# Shaping a nanobody interface on a bacterial DUF2185 protein

The starting design is a nanobody (VHH) that sets all three CDR loops against the strands and neighboring loops of a bacterial DUF2185 domain-containing protein.

Target sequence: MIEPWPFLDPRNVAVFTTQSVLENRAPILMVTHDEDDGSWQFLDGTVPKTEDGRIMGLEEIVSKDHSILELADLPEGWMAYRQTPLSPWKRMKHGSSNYEE

Starting nanobody: DVQLVESGGGLVHPGGSLRLSCAASGRTLSRIILGWFRQAPGKDREFVAAISWSRGYTYYADSVQGRFTISRDNDKNSVYLQMNSLKPEDTAVYYCAADRVKNFTSDSSDLAYWGRGTQVTVSS

Folding the sequences together gives this model.
């Protein structure tokens, strides 16, 4: 169990990721905190196909990569990016939703 | 408010297939996750599958992974559960449920919106 818990969101809230991140085949290189629905996404920096998108619990994704704790204060409408898992996170305001219809 | 109405339940032989539907009405669906839960007599309600409405991303309980498929139809405001390779253990009342993405948890019985349920019976 991660303590202290720095997110405003509950530990078990639904967040979005991909099958490849879940299976440890791809690292988390992009995190979004979307303004439209308040959701978190944890992505490898590619645009995921719908069939590869997955839902999981927030604490579960943080347990896969503790660097996510740095982003607990990332505001809605913002994203963070890094080139490698060893690179620092760079934050930027997200001008539009990443949603696919 | 969101209203949810399930349909498509019935009696089926083991190994058979059935498709459940959940029709949603009310507020916009863009900010919600819809899921299926089931409850067998004398057992706790359990999570089956979920889909994010706007993104189409999915999650399945281990017990149904590979056998059940959740999908959505934006034009009909509906979510479907295709159930293949049905087993007697799948016998239950199936409920459609929903909440906003930021409130959705798979172990939560306090989701905001629930349907009335549809019976699925798998028997030889």
């Amino acid at each position: 169990m991660i303590e202290p818990w720095p997110f405003l969101d509950p530990r078990n809230v639904a967040v979005f990721t991909t099958q490849s991140v879940l299976e440890n085949r791809a690292p988390i290189l992009m995190v979004t905190h979307d303004e439209d629905d308040g959701s978190w996404q944890f992505l490898d920096g590619t645009v995921p196909k719908t069939e590869d998108g997955r839902i999981m619990g927030l604490e579960e994704i943080v347990s896969k990569d503790h660097s996510i704790l740095e982003l607990a204060d990332l505001p809605e409408g913002w994203m963070a990016y890094r080139q490698t898992p060893l690179s620092p996170w760079k934050r930027m305001k997200h001008g539009s939703s990443n949603y696919e219809e | 408010d969101v209203q949810l109405v399930e349909s498509g339940g019935g009696l089926v032989h083991p190994g058979g297939s059935l498709r459940l539907s959940c029709a949603a009405s009310g507020r916009t669906l863009s900010r919600i996750i819809l899921g299926w839960f089931r409850q067998a007599p004398g057992k706790d309600r359990e999570f089956v599958a979920a889909i994010s409405w706007s993104r189409g991303y999915t999650y399945y309980a281990d017990s149904v992974q590979g056998r059940f498929t959740i999908s959505r139809d934006n034009d009909k405001n509906s979510v479907y559960l295709q159930m293949n390779s049905l087993k007697p253990e799948d016998t239950a009342v199936y409920y459609c449920a929903a909440d906003r993405v930021k409130n959705f948890t798979s172990d939560s019985s306090d989701l905001a919106y629930w349907g009335r349920g549809t019976q699925v019976t798998v028997s030889s």

Numbering is sequential along each chain and follows no antibody scheme. Binder residues I33, S52, R55, Y57 and V101 gather around target F16, and R55 also forms a salt bridge with target D34. Backbone hydrogen bonds join binder T58 to target I55 and binder F104 to target A14. In CDR1, R31 meets target D36 and D37, while T105 and D107 of CDR3 reach target N12.

All structures here are computed, as is every verdict on whether binding rises, falls or holds; nothing is measured. Each variant mutates the parent, the best nanobody so far, and is compared with it.

## 1. T58M

In CDR2, T58 pairs its backbone with that of target I55. The T58M variant's predicted affinity for the target decreases, so T58 stays.

The variant cannot be placed reliably on the target. One possibility is that β-branched threonine supports the extended backbone needed for pairing better than methionine does.

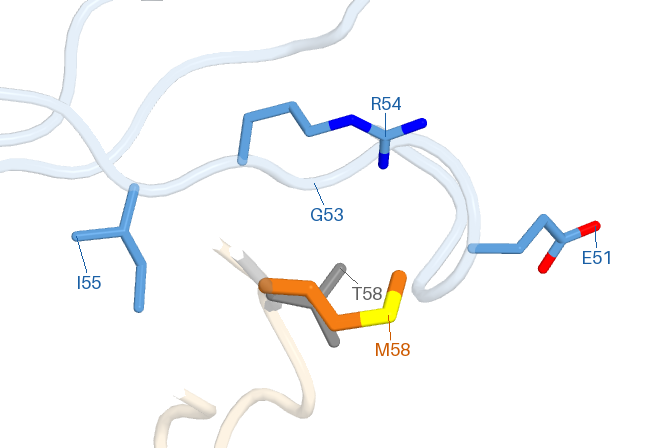
T58M beside target G53, R54 and I55, with the old side chain gray, the new one orange and target residues blue. Here and below, any dashes link polar atoms that lie close in one sampled model; the text follows the consensus of the predictions, so the two can differ.

## 2. Y57F

Y57 of CDR2 lies against target F16, G53 and R54. Against the parent, Y57F likely wins on binding, and it is carried forward.

Phenylalanine keeps those contacts and adds target P48. Without the hydroxyl, the ring probably settles more easily against this nonpolar patch.

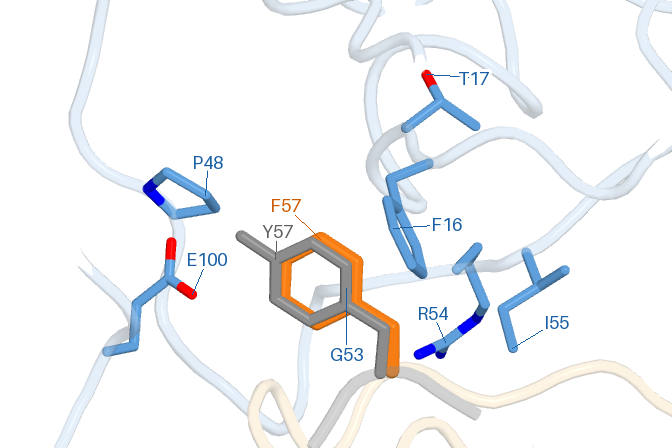
Y57F among target F16, P48, G53 and R54.

## 3. D110G

D110 of CDR3 has no lasting contact with the target. Carrying D110G, the modelled complex appears as stable as the parent's, and the mutation is not adopted here.

Glycine makes no steady contact either, which suggests that this side chain matters little to the interface.

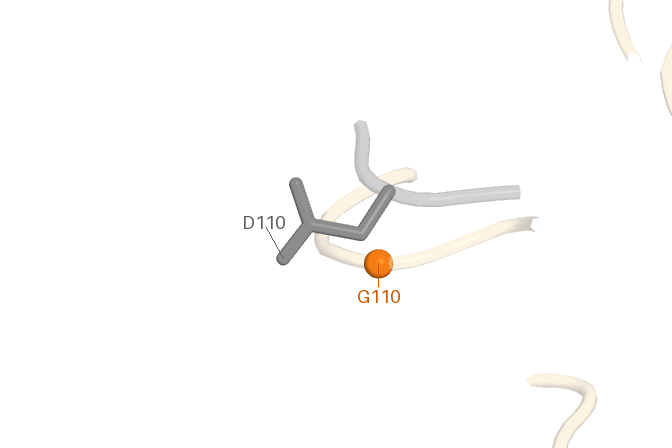
D110G, with no target residue close enough to be drawn.

## 4. G56E

G56 of CDR2 only grazes target T50. The G56E variant's predicted affinity falls sharply, and the parent stands.

Glutamate rests against target T50, but binder I33 loses target F16. Glycine allows backbone angles that other residues resist, so replacing it may distort the CDR2 turn and shift the binder.

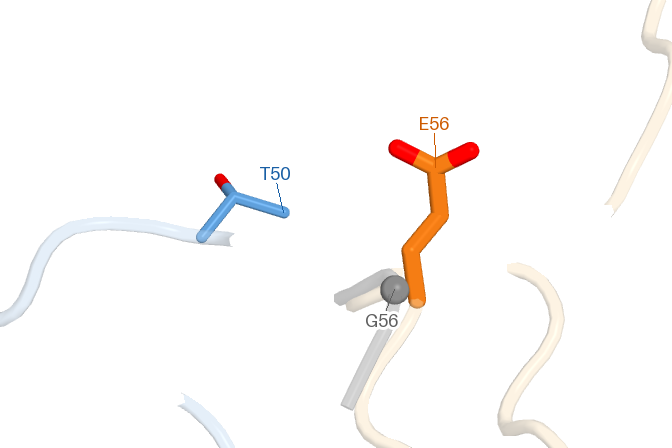
G56E next to target T50.

## 5. I32Y/S106P/D110G

I32 in CDR1 and D110 in CDR3 make no steady target contact, while S106 in CDR3 brushes target N12. The triple mutant is predicted to beat the parent on binding and becomes the new parent.

Contacts at these positions are unchanged and do not explain the gain. Proline may stiffen CDR3 usefully, but no single mutation can take the credit, and D110G alone is neutral.

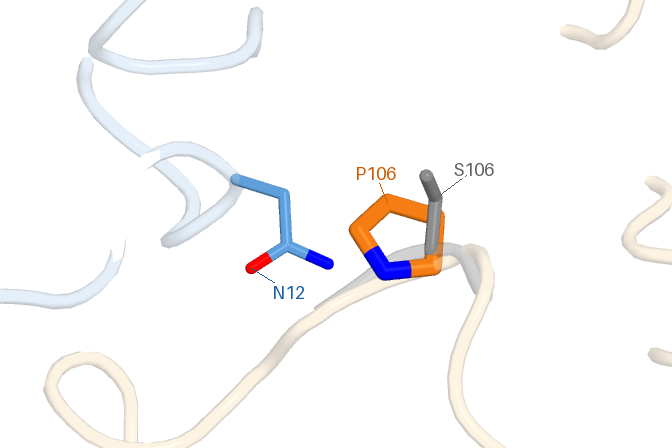
S106P next to target N12.

## 6. S52Y

The small S52 of CDR2 sits against target F16. With S52Y, the modelled complex appears far less stable than the parent's, so serine stays.

Tyrosine still meets target F16 and hydrogen-bonds to target D37, which binder V101 now also touches. However, binder I33 and R55 both leave target F16, and the salt bridge from R55 to target D34 breaks. The large ring probably crowds out its neighbors.

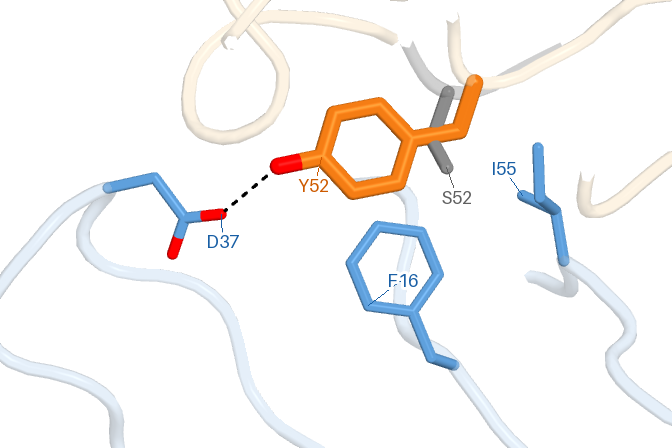
S52Y with target F16, D37 and I55.

## 7. Y32M/V101I/T105P

Y32 of CDR1 has no steady partner; in CDR3, V101 touches target F16 and S39, and T105 touches target N12. This variant's computed affinity decreases, and it is set aside.

Binder I101 meets target A14 and F16, while M32 and P105 hold no contact. Binder F104 moves its backbone bond from target A14 to N12 and gains target I55 and M56. Binder I33 loses target F16, and binder Y59 loses target I55. CDR3 seems to be reseated, though the responsible mutation is not isolated.

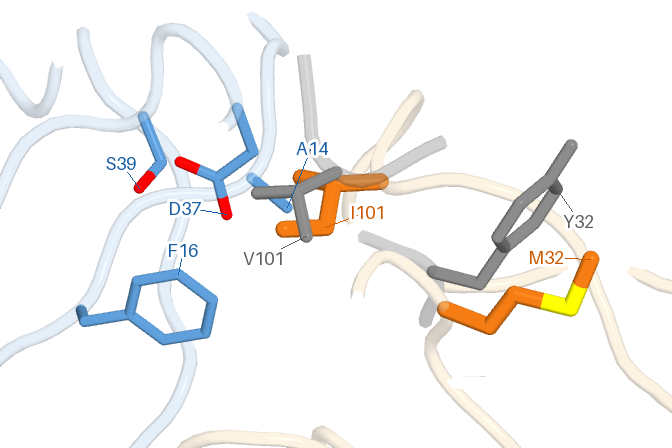
V101I and Y32M, with target A14, F16, D37 and S39.

## 8. R31P/F57D/F104L

Binder R31 bonds to the backbone of target D36 and lies against D36 and D37. Binder F57 covers target F16, P48, G53 and R54, and binder F104 pairs with and leans on target A14. Against the parent, R31P/F57D/F104L is expected to lose heavily on binding, and it is dropped.

No dependable bound structure emerges. Removing a positive charge beside target aspartates and two aromatic rings could each be costly, but the effects cannot be separated.

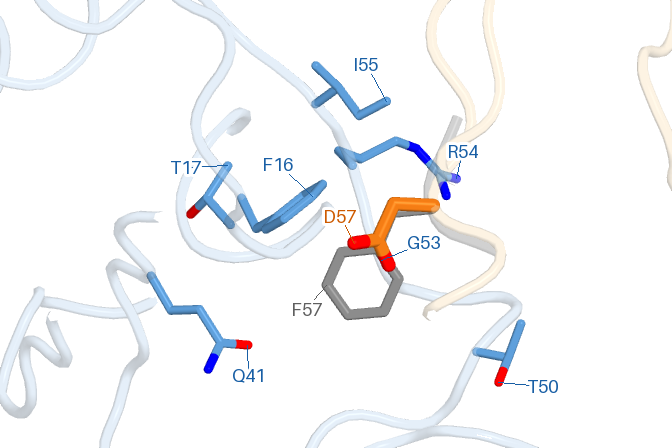
F57D, laid onto the parent's pose, with target F16, G53, R54 and I55.

## 9. V101Y

V101 of CDR3 rests on target F16 and S39. Carrying V101Y, the predicted complex looks much less stable, so valine remains.

Tyrosine touches target F16 and D37, but binder I33 loses target F16 and binder F104 no longer leans on target A14. The space is probably too tight for the ring.

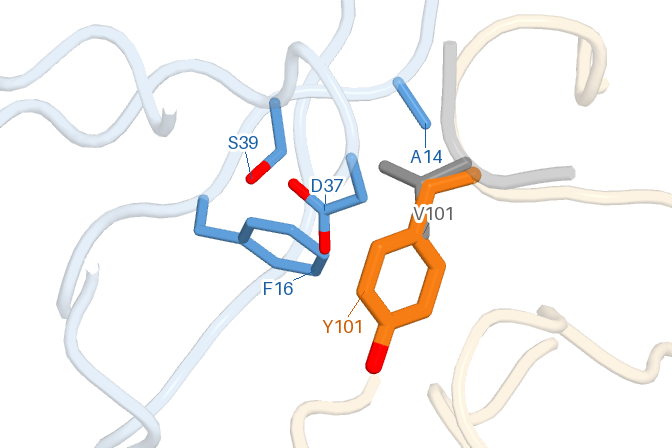
V101Y among target A14, F16, D37 and S39.

## 10. F57S

The ring of binder F57 spans target F16, P48, G53 and R54. The F57S variant's predicted affinity drops steeply, and the parent is kept.

Serine trades target P48 for I55, and binder R55 gains target Q41. Although it has similar neighbors, a small polar side chain presumably buries much less nonpolar surface.

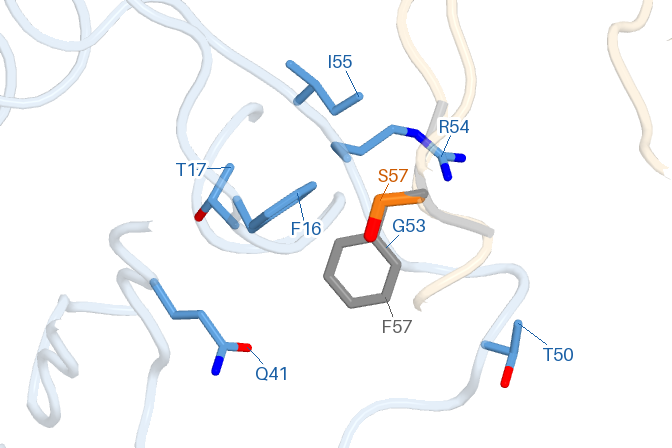
F57S with target F16, G53, R54 and I55.

## 11. I33V/S54N/Y59T

I33 of CDR1 touches target F16 and I55; in CDR2, S54 has no steady contact and Y59 lies on target I55. I33V/S54N/Y59T likely ties with the parent on binding and is not carried forward.

Binder V33 only skims target I55, and binder N54 remains free. Binder T59 keeps the contact with target I55 and adds a hydrogen bond to its backbone, while binder V101 gains target D37. Gains and losses may cancel.

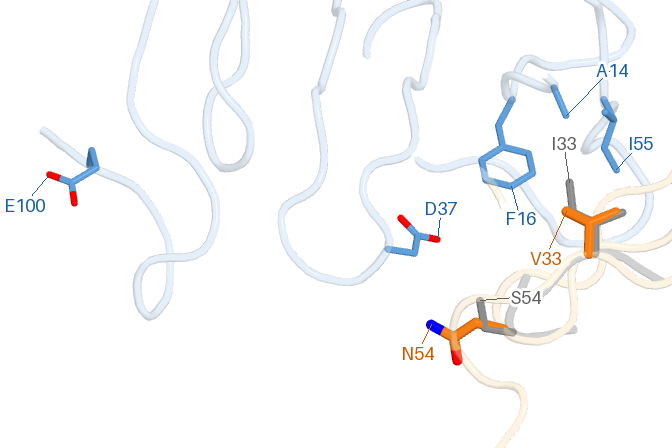
I33V and S54N, with target A14, F16, D37 and I55.

## 12. T105N

T105 of CDR3 lies against target N12. With T105N, the computed complex appears less stable than the parent's, and threonine stays.

Asparagine touches the same residue, so the contacts leave the loss unexplained. Threonine's branched shape may suit the loop better.

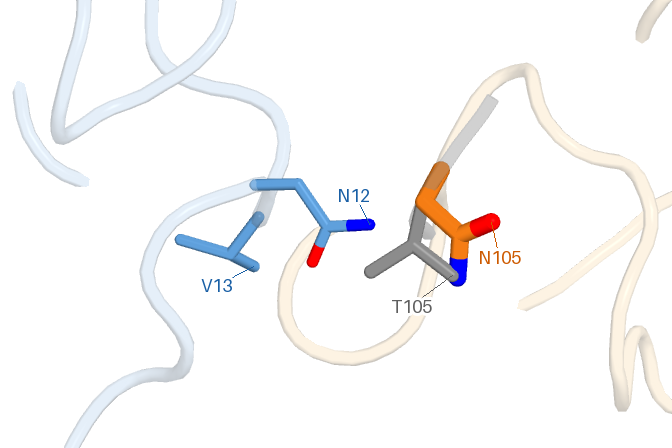
T105N beside target N12 and V13.

## 13. F57G

In the parent, F57 contacts target F16, P48, G53 and R54. The F57G variant's modelled affinity decreases greatly, and the mutation is discarded.

Glycine loses target F16 and P48 and merely brushes G53, R54 and I55. Binder R55 gains target Q41 and binder V101 gains target D37, apparently too little to replace the ring.

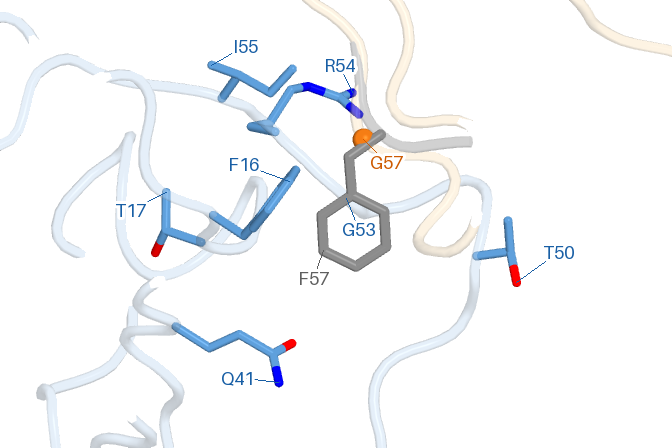
F57G with target F16, G53, R54 and I55.

## 14. F57I

This mutation puts a branched aliphatic side chain where binder F57 meets target F16, P48, G53 and R54. Against the parent, F57I is predicted to lose by a wide margin, so F57 remains.

Isoleucine keeps all of these except P48, and binder R55 and V101 again gain target Q41 and D37. But binder I33 leaves target I55, and binder T58 loses the parent's backbone bonds to target G53 and I55. Hydrophobicity alone seems insufficient; the flat shape probably matters too.

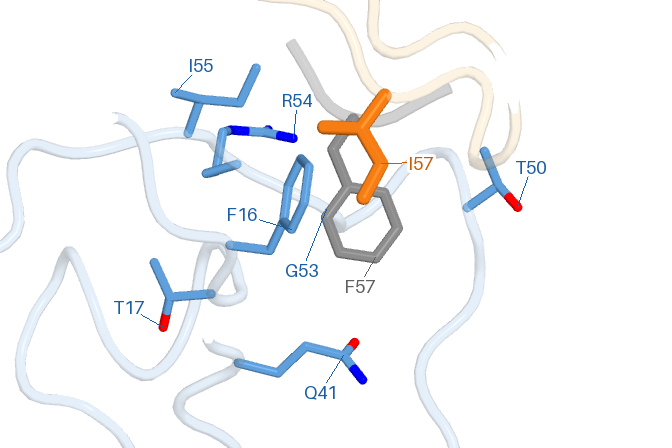
F57I near target F16, G53, R54 and I55.

## 15. Y59K

Y59 of CDR2 rests against target I55. Carrying Y59K, the modelled complex appears far more stable, and this variant becomes the parent.

Lysine also rests on target I55, so the contacts do not account for the gain. Its positive charge may suit the acidic target, whose E60 is nearby, although no salt bridge is identified.

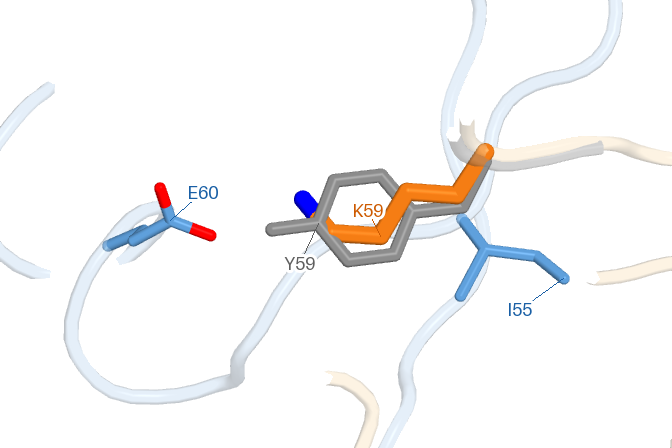
Y59K with target I55 and E60.

## 16. S52G

Binder S52 is part of the cluster around target F16. The S52G variant's predicted affinity decreases, and serine is retained.

Glycine loses target F16 and only grazes I55. Taken with S52Y, this suggests a small space that serine fills, glycine leaves empty and tyrosine overfills.

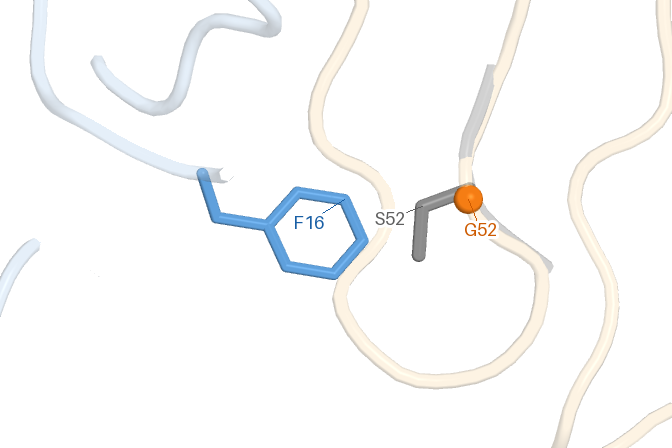
S52G beside target F16.

## 17. S52Y/T58M/K102W

In CDR2, S52 touches target F16 and T58 pairs with the backbone of target G53 and I55; K102 of CDR3 skims target V13, D37 and G38. The combination is expected to bind far more weakly than the parent and is dropped.

Its placement on the target is too uncertain to read contacts from. S52Y and T58M are each unfavorable alone in earlier parents and plausibly contribute, while the effect of K102W is unknown.

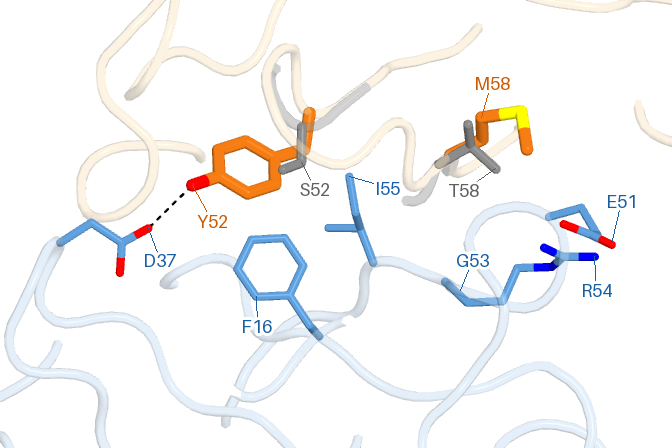
S52Y and T58M, with target F16, D37, G53 and I55.

## 18. F57Y/K59Y/V101I

Binder F57 covers target F16, P48, G53 and R54, binder K59 meets target I55, and binder V101 touches target F16, D37 and S39. With F57Y/K59Y/V101I, the predicted complex appears much less stable, and the parent stands.

Binder Y57 exchanges target P48 for T50, while binder Y59 and I101 keep their positions' partners. Binder K102 gains a salt bridge to target E76. Reversing two favorable mutations probably explains much of the loss, and V101I cannot be judged separately.

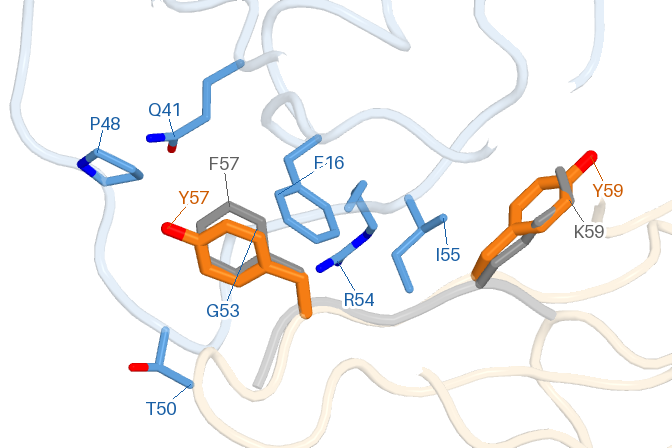
F57Y and K59Y, with target F16, P48, T50 and I55.

## The resulting design and what the target favors

The best design overall is variant 15, which carries I32Y/Y57F/Y59K/S106P/D110G and is predicted to bind far better than the start, with a confidently modelled interface.

Final nanobody: DVQLVESGGGLVHPGGSLRLSCAASGRTLSRYILGWFRQAPGKDREFVAAISWSRGFTKYADSVQGRFTISRDNDKNSVYLQMNSLKPEDTAVYYCAADRVKNFTPDSSGLAYWGRGTQVTVSS

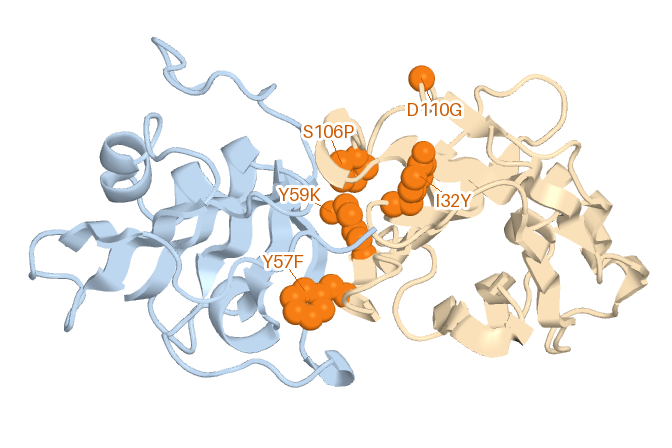
The whole final complex, with the target pale blue, the binder pale orange and side chains that differ from the start as orange spheres.

The predictions favor a closely fitted cluster around target F16, built from binder I33, S52, R55, F57 and V101. Position 57 does best with phenylalanine, the only residue tried there that is seen to reach target P48. Position 52 prefers small serine, and position 101 prefers compact valine to tyrosine.

Around this cluster, the favored design pairs the backbone of binder T58 with target G53 and I55, and that of binder F104 with target A14. It places binder R31 and R55 by target D34, D36 and D37, and binder T105 on target N12. At binder position 59, over target I55, lysine is strongly preferred to tyrosine. Binder Y32, P106 and G110 are supported only as a group, with P106 touching target A14 in the final model.

The predictions argue against bulky rings at binder positions 52 and 101, glycine at 52, glutamate at 56, small or aliphatic residues at 57, methionine at 58 and asparagine at 105. An added contact is unlikely to pay if it disturbs the fit around target F16 or the backbone pairing on either side.